The target is a BrnT family toxin from unclassified Deltaproteobacteria, or possibly one domain of it. Its site combines the N-terminal segment with a nearby strand and flanking residues. The binder is a nanobody, numbered sequentially along its chain.

Target sequence: MVQISKFRWIEFEWDEHNVTELQGHSVEPNEAEACFYNEHAVFRNKKKSGRKYQTYKLVGKTDSGKQLLLIFFVKEKTKARSSLGSVALIRVITGWEV

Starting nanobody: QVQLQESGGGLVQAGGSLRLSCAASGSTSGIDGTGWYRQAPGKQRELLASIDDEGRTNYADSVKDRFTISRDNAKNTVYLQINSLKPEDTAVYYCNSDVPVSEDIYRVYWGQGTQVTVSS

Structure prediction before any mutation:
């Protein structure tokens, strides 16, 4: 239980690959990020053998009220960016309006 | 359904202190993690502090010497002690909490906010 409730100290990884994937579903990176900061639910997916990262589903709302389903994972660690130590680095894989 | 209510805000002189409370009510299965945030007019909401179900805390660098987060599990309440207040701490303060639905699912709820106004 504890392991999925810790996603407050977060940063997002964006590159052309995942930005293009989301835009193909009419979702912008800032819309996806907003879902993490608004009311939402998080669902842990079953981790398949051989995969490096645990994936999650998030169902949340953008600031404009659009409801999205996002698939994401947390990269293992973040560099020591501040005295906080680790910050979770979120990589959104895909998402769409629901 | 869970509701969070912040309280403890108000008007205070610079250098003063307040203790904010984030109380959970409703269909309470317990609170996992809680974060405290603030938002000043025209600015983005910022995360100030968090506490998890094991009592582990984290703080933003901007406040870690002045703010202390704590929890009382018997009351389903999380506190934010805010000391040595400055006019730039003026904002609406919000909490959010993770409420477990199952081993693999949680929902995040937000409170409605409490105003803190620090006068010089």
């Amino acid at each position: 239980m504890v392991q999925i409730s810790k996603f407050r100290w977060i940063e997002f990884e964006w590159d052309e690959h995942n930005v293009t994937e989301l835009q193909g579903h009419s979702v912008e990176p800032n819309e996806a990020e907003a879902c993490f900061y608004n009311e939402h639910a998080v669902f842990r997916n079953k981790k398949k053998s051989g995969r490096k990262y645990q994936t999650y589903k998030l169902v949340g709302k953008t600031d404009s009220g659009k409801q999205l389903l996002l698939i994401f994972f947390v990269k293992e660690k973040t560099k020591a960016r501040s005295s906080l130590g680790s910050v979770a680095l979120i990589r959104v894989i895909t998402g769409w309006e629901v | 359904q869970v509701q969070l209510q912040e309280s403890g805000g108000g008007l205070v002189q610079a250098g003063g202190s307040l203790r904010l409370s984030c109380a959970a009510s409703g269909s309470t299965s317990g609170i996992d993690g809680t974060g405290w945030y603030r938002q000043a007019p025209g600015k983005q909401r910022e995360l100030l502090a968090s506490i998890d179900d094991e009592g582990r805390t984290n703080y933003a660098d901007s406040v870690k010497d002045r703010f202390t987060i704590s929890r009382d599990n018997a009351k389903n309440t999380v506190y934010l002690q805010i000391n040595s207040l400055k006019p730039e701490d003026t904002a609406v303060y919000y909490c959010n909490s993770d409420v477990p639905v199952s081993e693999d699912i949680y929902r995040v709820y937000w409170g409605q906010g409490t105003q803190v106004t620090v006068s010089s």

Nothing here is tested at the bench: all structures and effects on binding are computed. Every mutation is in the binder.

## Positions 98 and 105

Problem: With tyrosine in place of Asp98 and asparagine in place of Ile105, is predicted binding more or less avid?

Solution: Far less avid, with no reliable pose. In CDR3, Asp98 forms a salt bridge with target Arg8 and Ile105 packs against target Phe43. Losing either the charge or the greasy contact could be responsible.

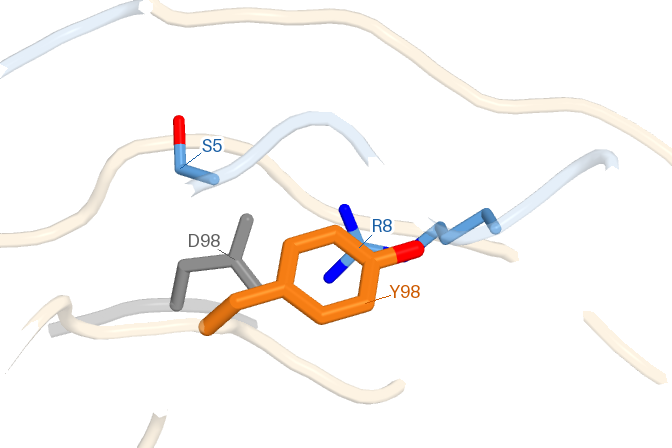
Tyrosine in place of Asp98, overlaid near target Ser5 and Arg8, with old side chains gray, new ones orange and the target blue. In every panel, a dashed line is a polar contact in that particular model; some don't hold up in repeat predictions, and the text doesn't count them.

## Position 33

Problem: Where does leucine in place of Gly33 land relative to the working design?

Solution: Far below it in predicted binding. This CDR1 glycine hydrogen-bonds to target Arg8 through its backbone. The variant finds no convincing pose, perhaps because this arrangement leaves little room for a side chain.

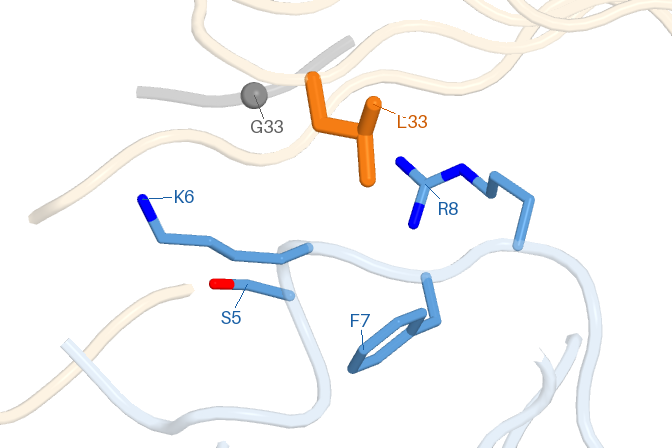
Leucine in place of Gly33, beside target Ser5 through Arg8.

## Position 97

Problem: Is binding lost with aspartate in place of Ser97?

Solution: Yes, predicted binding declines sharply. This CDR3 serine only grazes target Arg8. An acid might seem a natural partner, but no dependable pose emerges, and that faint contact does not explain why.

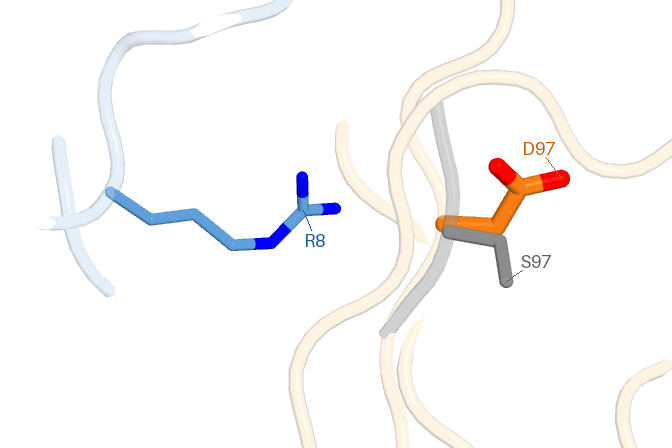
Aspartate in place of Ser97, overlaid near target Arg8.

## Positions 35 and 103

Problem: Good or bad for binding: glutamate in place of Gly35 and methionine in place of Glu103?

Solution: Very bad, the prediction says, and the pose becomes uncertain. Gly35 in CDR1 brushes target Arg8, while Glu103 in CDR3 rests on target Met1. Crowding at 35 is plausible, but the two effects cannot be separated.

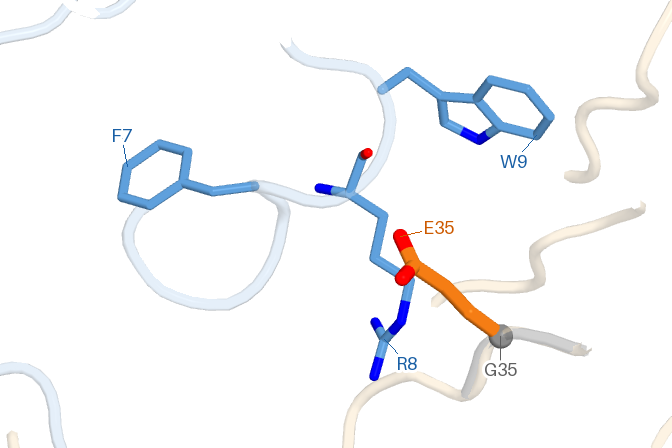
Glutamate in place of Gly35, overlaid near target Phe7, Arg8 and Trp9.

## Position 108

Problem: Does isoleucine in place of Val108 sacrifice binding strength?

Solution: Yes, a great deal of predicted strength. Val108 in CDR3 packs against target His40 and pairs with its backbone. One extra carbon leaves no trustworthy pose, suggesting a tight fit.

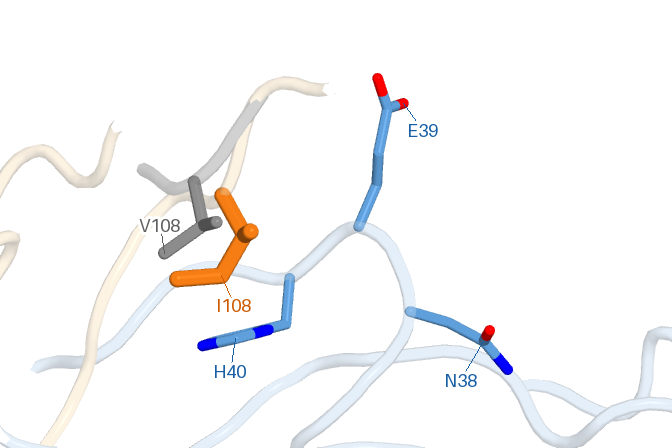
Isoleucine in place of Val108, overlaid near target Asn38, Glu39 and His40.

## Positions 58 and 100

Problem: Would serine in place of Asn58 and alanine in place of Pro100 bind better or worse?

Solution: Worse than the working design, by prediction, with no settled pose. Asn58 in CDR2 lies against target Trp9; Pro100 has no lasting target contact but may stiffen CDR3. Either loss could matter.

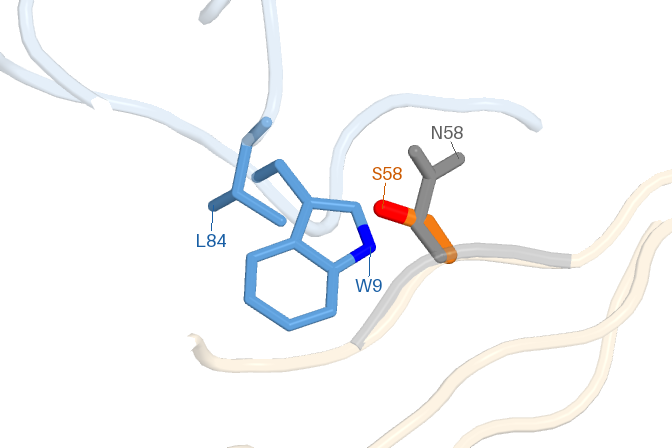
Serine in place of Asn58, overlaid near target Trp9 and Leu84.

## Positions 97 and 106

Problem: With arginine in place of Ser97 and alanine in place of Tyr106, is binding more or less avid?

Solution: Much less avid, the model suggests, and no clear pose remains. Tyr106 in CDR3 packs against target Ile4, Ser5 and Val42. Alanine removes that ring, while arginine adds positive charge near target Arg8, so both are suspects.

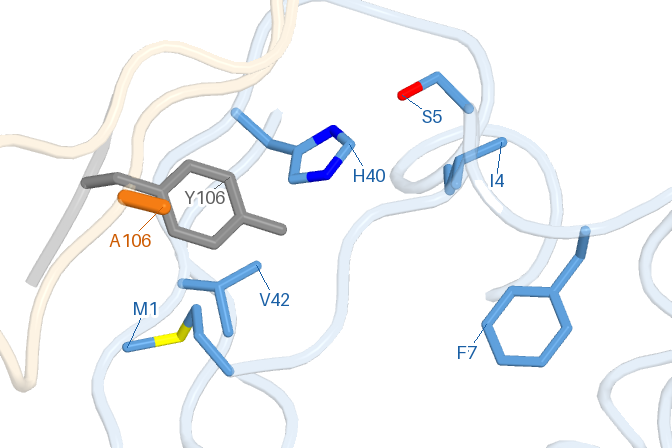
Alanine in place of Tyr106, with target Ile4, Ser5 and Val42.

## Position 105

Problem: Where does methionine in place of Ile105 land?

Solution: Far above the working design in predicted binding, so it is carried forward. Both residues pack against target Phe43. Flexible, unbranched methionine may simply fit the aromatic ring better.

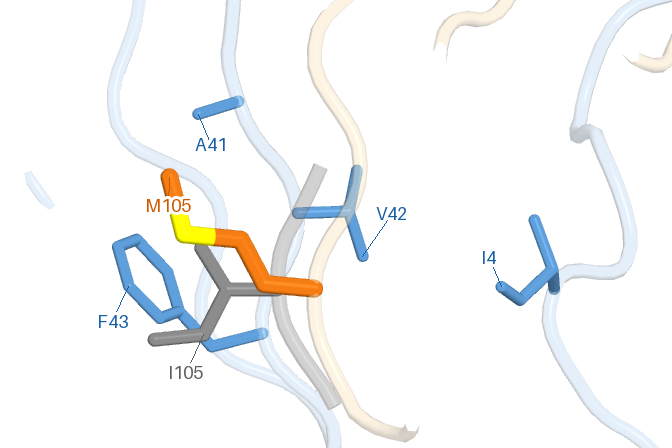
Methionine in place of Ile105, near target Val42 and Phe43.

## Position 105 again

Problem: Is binding lost with arginine in place of Met105?

Solution: Yes, predicted binding falls steeply, leaving no reliable pose. Arginine is also long and flexible, but its charged tip probably suits the spot on target Phe43 poorly, with target Arg44 and Lys57 nearby.

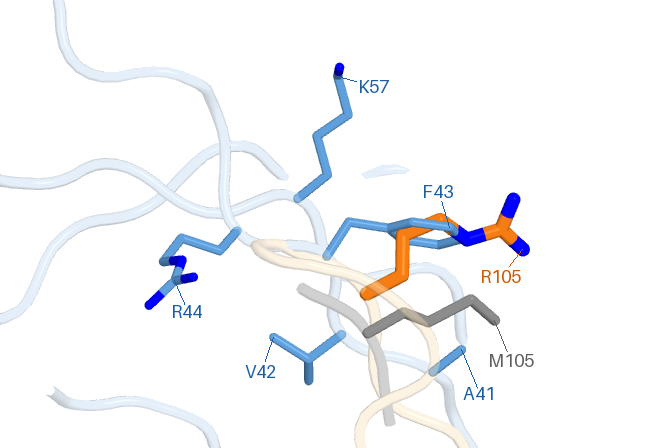
Arginine in place of Met105, overlaid near target Phe43, Arg44 and Lys57.

## Positions 102 and 105

Problem: Good or bad for binding: prolines in place of Ser102 and Met105?

Solution: Bad, as modelled. The binder takes a different pose, where position 105 trades packing on target Phe43 for a backbone hydrogen bond to target Lys57. Position 102 has no stable target contact before or after. Either proline could reshape CDR3.

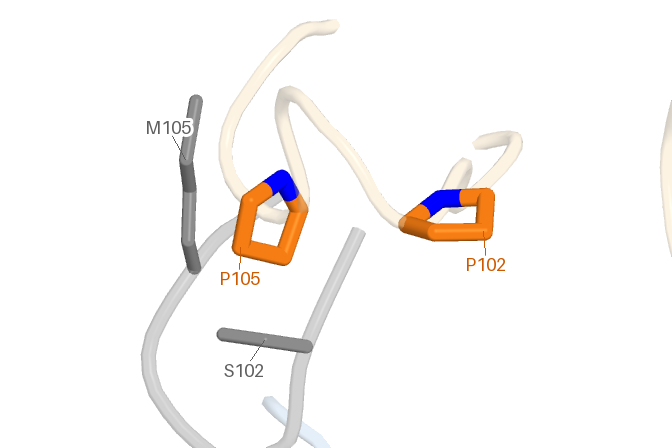
Prolines in place of Ser102 and Met105, superimposed, with no target residue close enough to draw.

## Position 107

Problem: Does isoleucine in place of Arg107 sacrifice binding strength?

Solution: No, predicted strength improves, and this becomes the working design. In CDR3, arginine packs against target Ala41, whereas isoleucine only skims target His40 and Ala41. The gain may come from an accompanying shift in pose. Binder Leu47 and Ser50 leave target Trp9, and binder Gln44 takes it up. Binder Tyr37 now hydrogen-bonds to the backbone of target Ser5, and binder Arg45 packs against the target's own Tyr37.

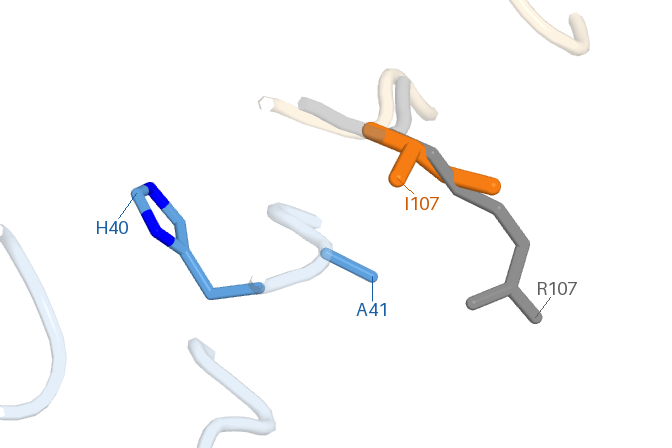
Isoleucine in place of Arg107, beside target His40 and Ala41.

## Position 106

Problem: Would phenylalanine in place of Tyr106 bind better or worse?

Solution: Worse, according to the prediction. The ring still packs against target Met1, Val2, Gln3 and Val42, and backbone pairing with Val42 survives. The hydrogen bond to target Val2's backbone disappears, so the hydroxyl appears to matter.

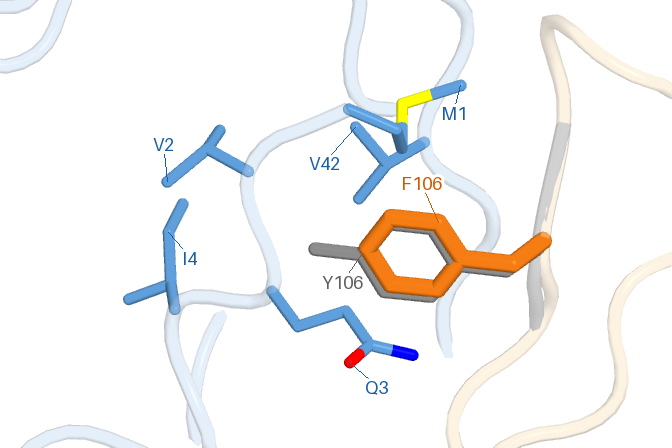
Phenylalanine in place of Tyr106, with target Met1 through Ile4 and Val42.

## Positions 33 and 58

Problem: With leucine in place of Gly33 and aspartate in place of Asn58, is binding more or less avid?

Solution: More avid in the model, and both mutations are kept. Gly33 has no steady target contact by now, while leucine packs against target Ser5 and Lys6. Position 58 moves from grazing target Ser83 to packing on target Leu84. Binder Asp104 also gains a salt bridge with target Lys46.

Neither mutation can claim sole credit. The same leucine fares badly in the starting design, so the shifted pose may have made room for it.

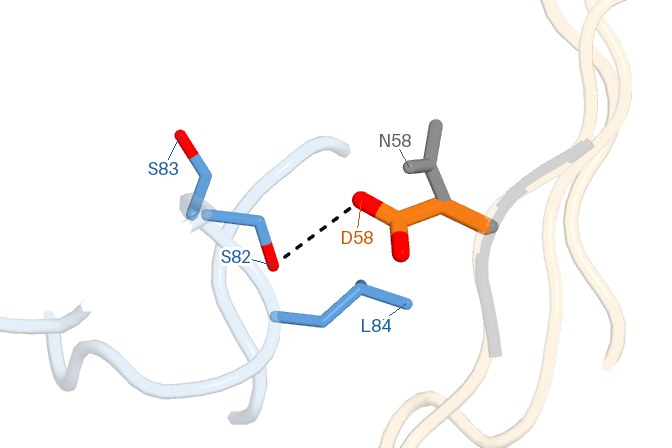
Aspartate in place of Asn58, near target Ser82, Ser83 and Leu84.

## Position 104

Problem: Where does tyrosine in place of Asp104 land?

Solution: Below the working design in predicted binding. This CDR3 position keeps its packing and backbone pairing with target Arg44, but loses salt bridges to both Arg44 and target Lys46. A neutral ring seems a poor substitute for charge here.

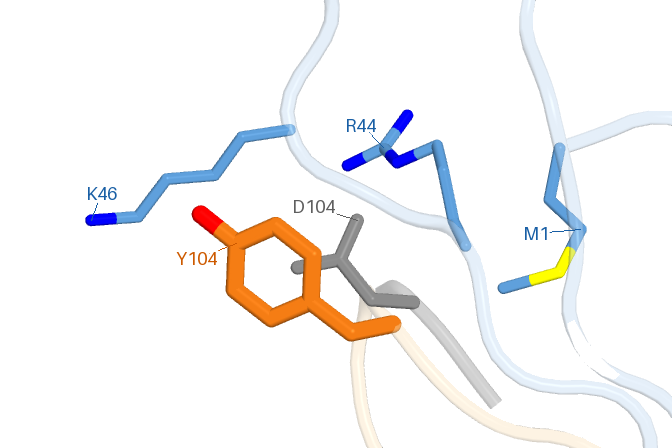
Tyrosine in place of Asp104, with target Arg44 and Lys46.

## Position 58

Problem: Is binding lost with glycine in place of Asp58?

Solution: No, it is predicted to be about the same, and the working design keeps aspartate. Packing on target Leu84 fades to a light touch and the pose shifts. Binder Leu33 gains contacts with target Phe7 and Arg8, perhaps offsetting losses such as binder Gln44's packing on target Trp9.

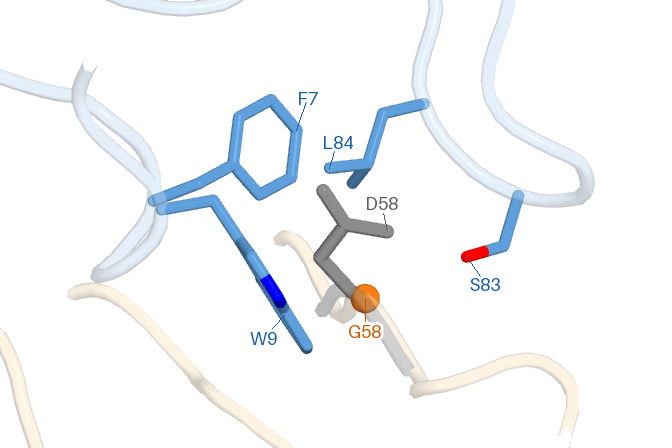
Glycine in place of Asp58, superimposed near target Phe7, Trp9 and Leu84.

## Positions 33 and 109

Problem: Good or bad for binding: methionine in place of Leu33 and phenylalanine in place of Tyr109?

Solution: Bad, by prediction. Methionine keeps target Lys6 but loses target Ser5, while the ring at 109 in CDR3 still rests on target Glu39. Salt bridges from binder Glu46 to target Arg8 and binder Asp104 to target Lys46 also vanish. Either mutation could be the cause.

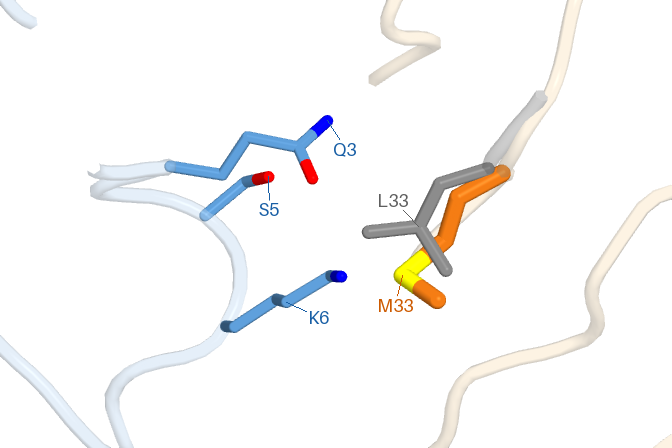
Methionine in place of Leu33, near target Gln3, Ser5 and Lys6.

## Position 109

Problem: Does leucine in place of Tyr109 sacrifice binding strength?

Solution: Yes, predicted strength drops heavily. Tyrosine packs against target Glu39, which leucine hardly reaches. Binder Trp110 gains hydrogen bonds, but binder Tyr37, Gln44 and Arg45 lose contacts, suggesting that the ring helps seat the framework.

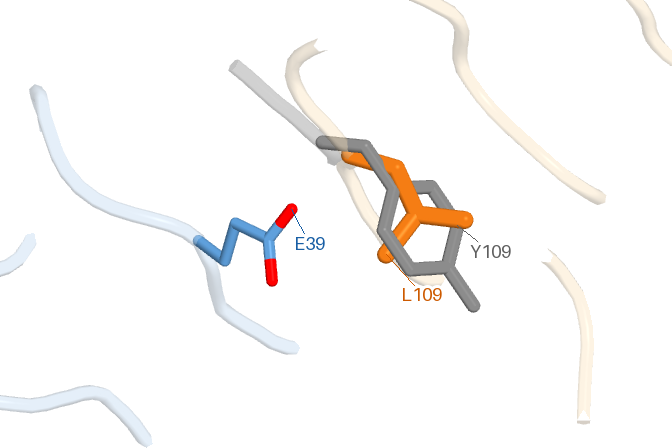
Leucine in place of Tyr109, beside target Glu39.

## What this target wants

The best design carries Leu33, Asp58, Met105 and Ile107. It is predicted to bind far better than the start, with a confidently modelled interface.

Final nanobody: QVQLQESGGGLVQAGGSLRLSCAASGSTSGIDLTGWYRQAPGKQRELLASIDDEGRTDYADSVKDRFTISRDNAKNTVYLQINSLKPEDTAVYYCNSDVPVSEDMYIVYWGQGTQVTVSS

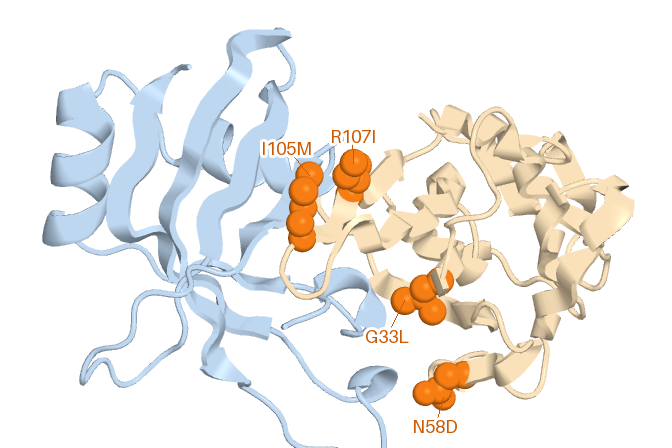
The final complex, with the target pale blue, the binder pale orange and mutated side chains as orange spheres.

The predictions favor a CDR3 that pairs its backbone with target His40, Val42 and Arg44, through binder positions 108, 106 and 104. Along that stretch they favor an acid at 104 for target Arg44 and Lys46, methionine at 105 for target Phe43, and tyrosine at 106, hydroxyl included, for the target's N-terminus. Isoleucine is preferred to arginine at 107, valine to isoleucine at 108, and tyrosine to leucine at 109.

Framework residues 37 and 44 to 47 extend the modelled interface, mainly over target Ser5 through Trp9. Leucine at 33 suits target Ser5 and Lys6 only in the later designs, while position 58 tolerates either aspartate or glycine there.

The predictions argue against arginine at 105, aspartate at 97, paired prolines in CDR3, and giving up the charge at 104 or the ring at 109.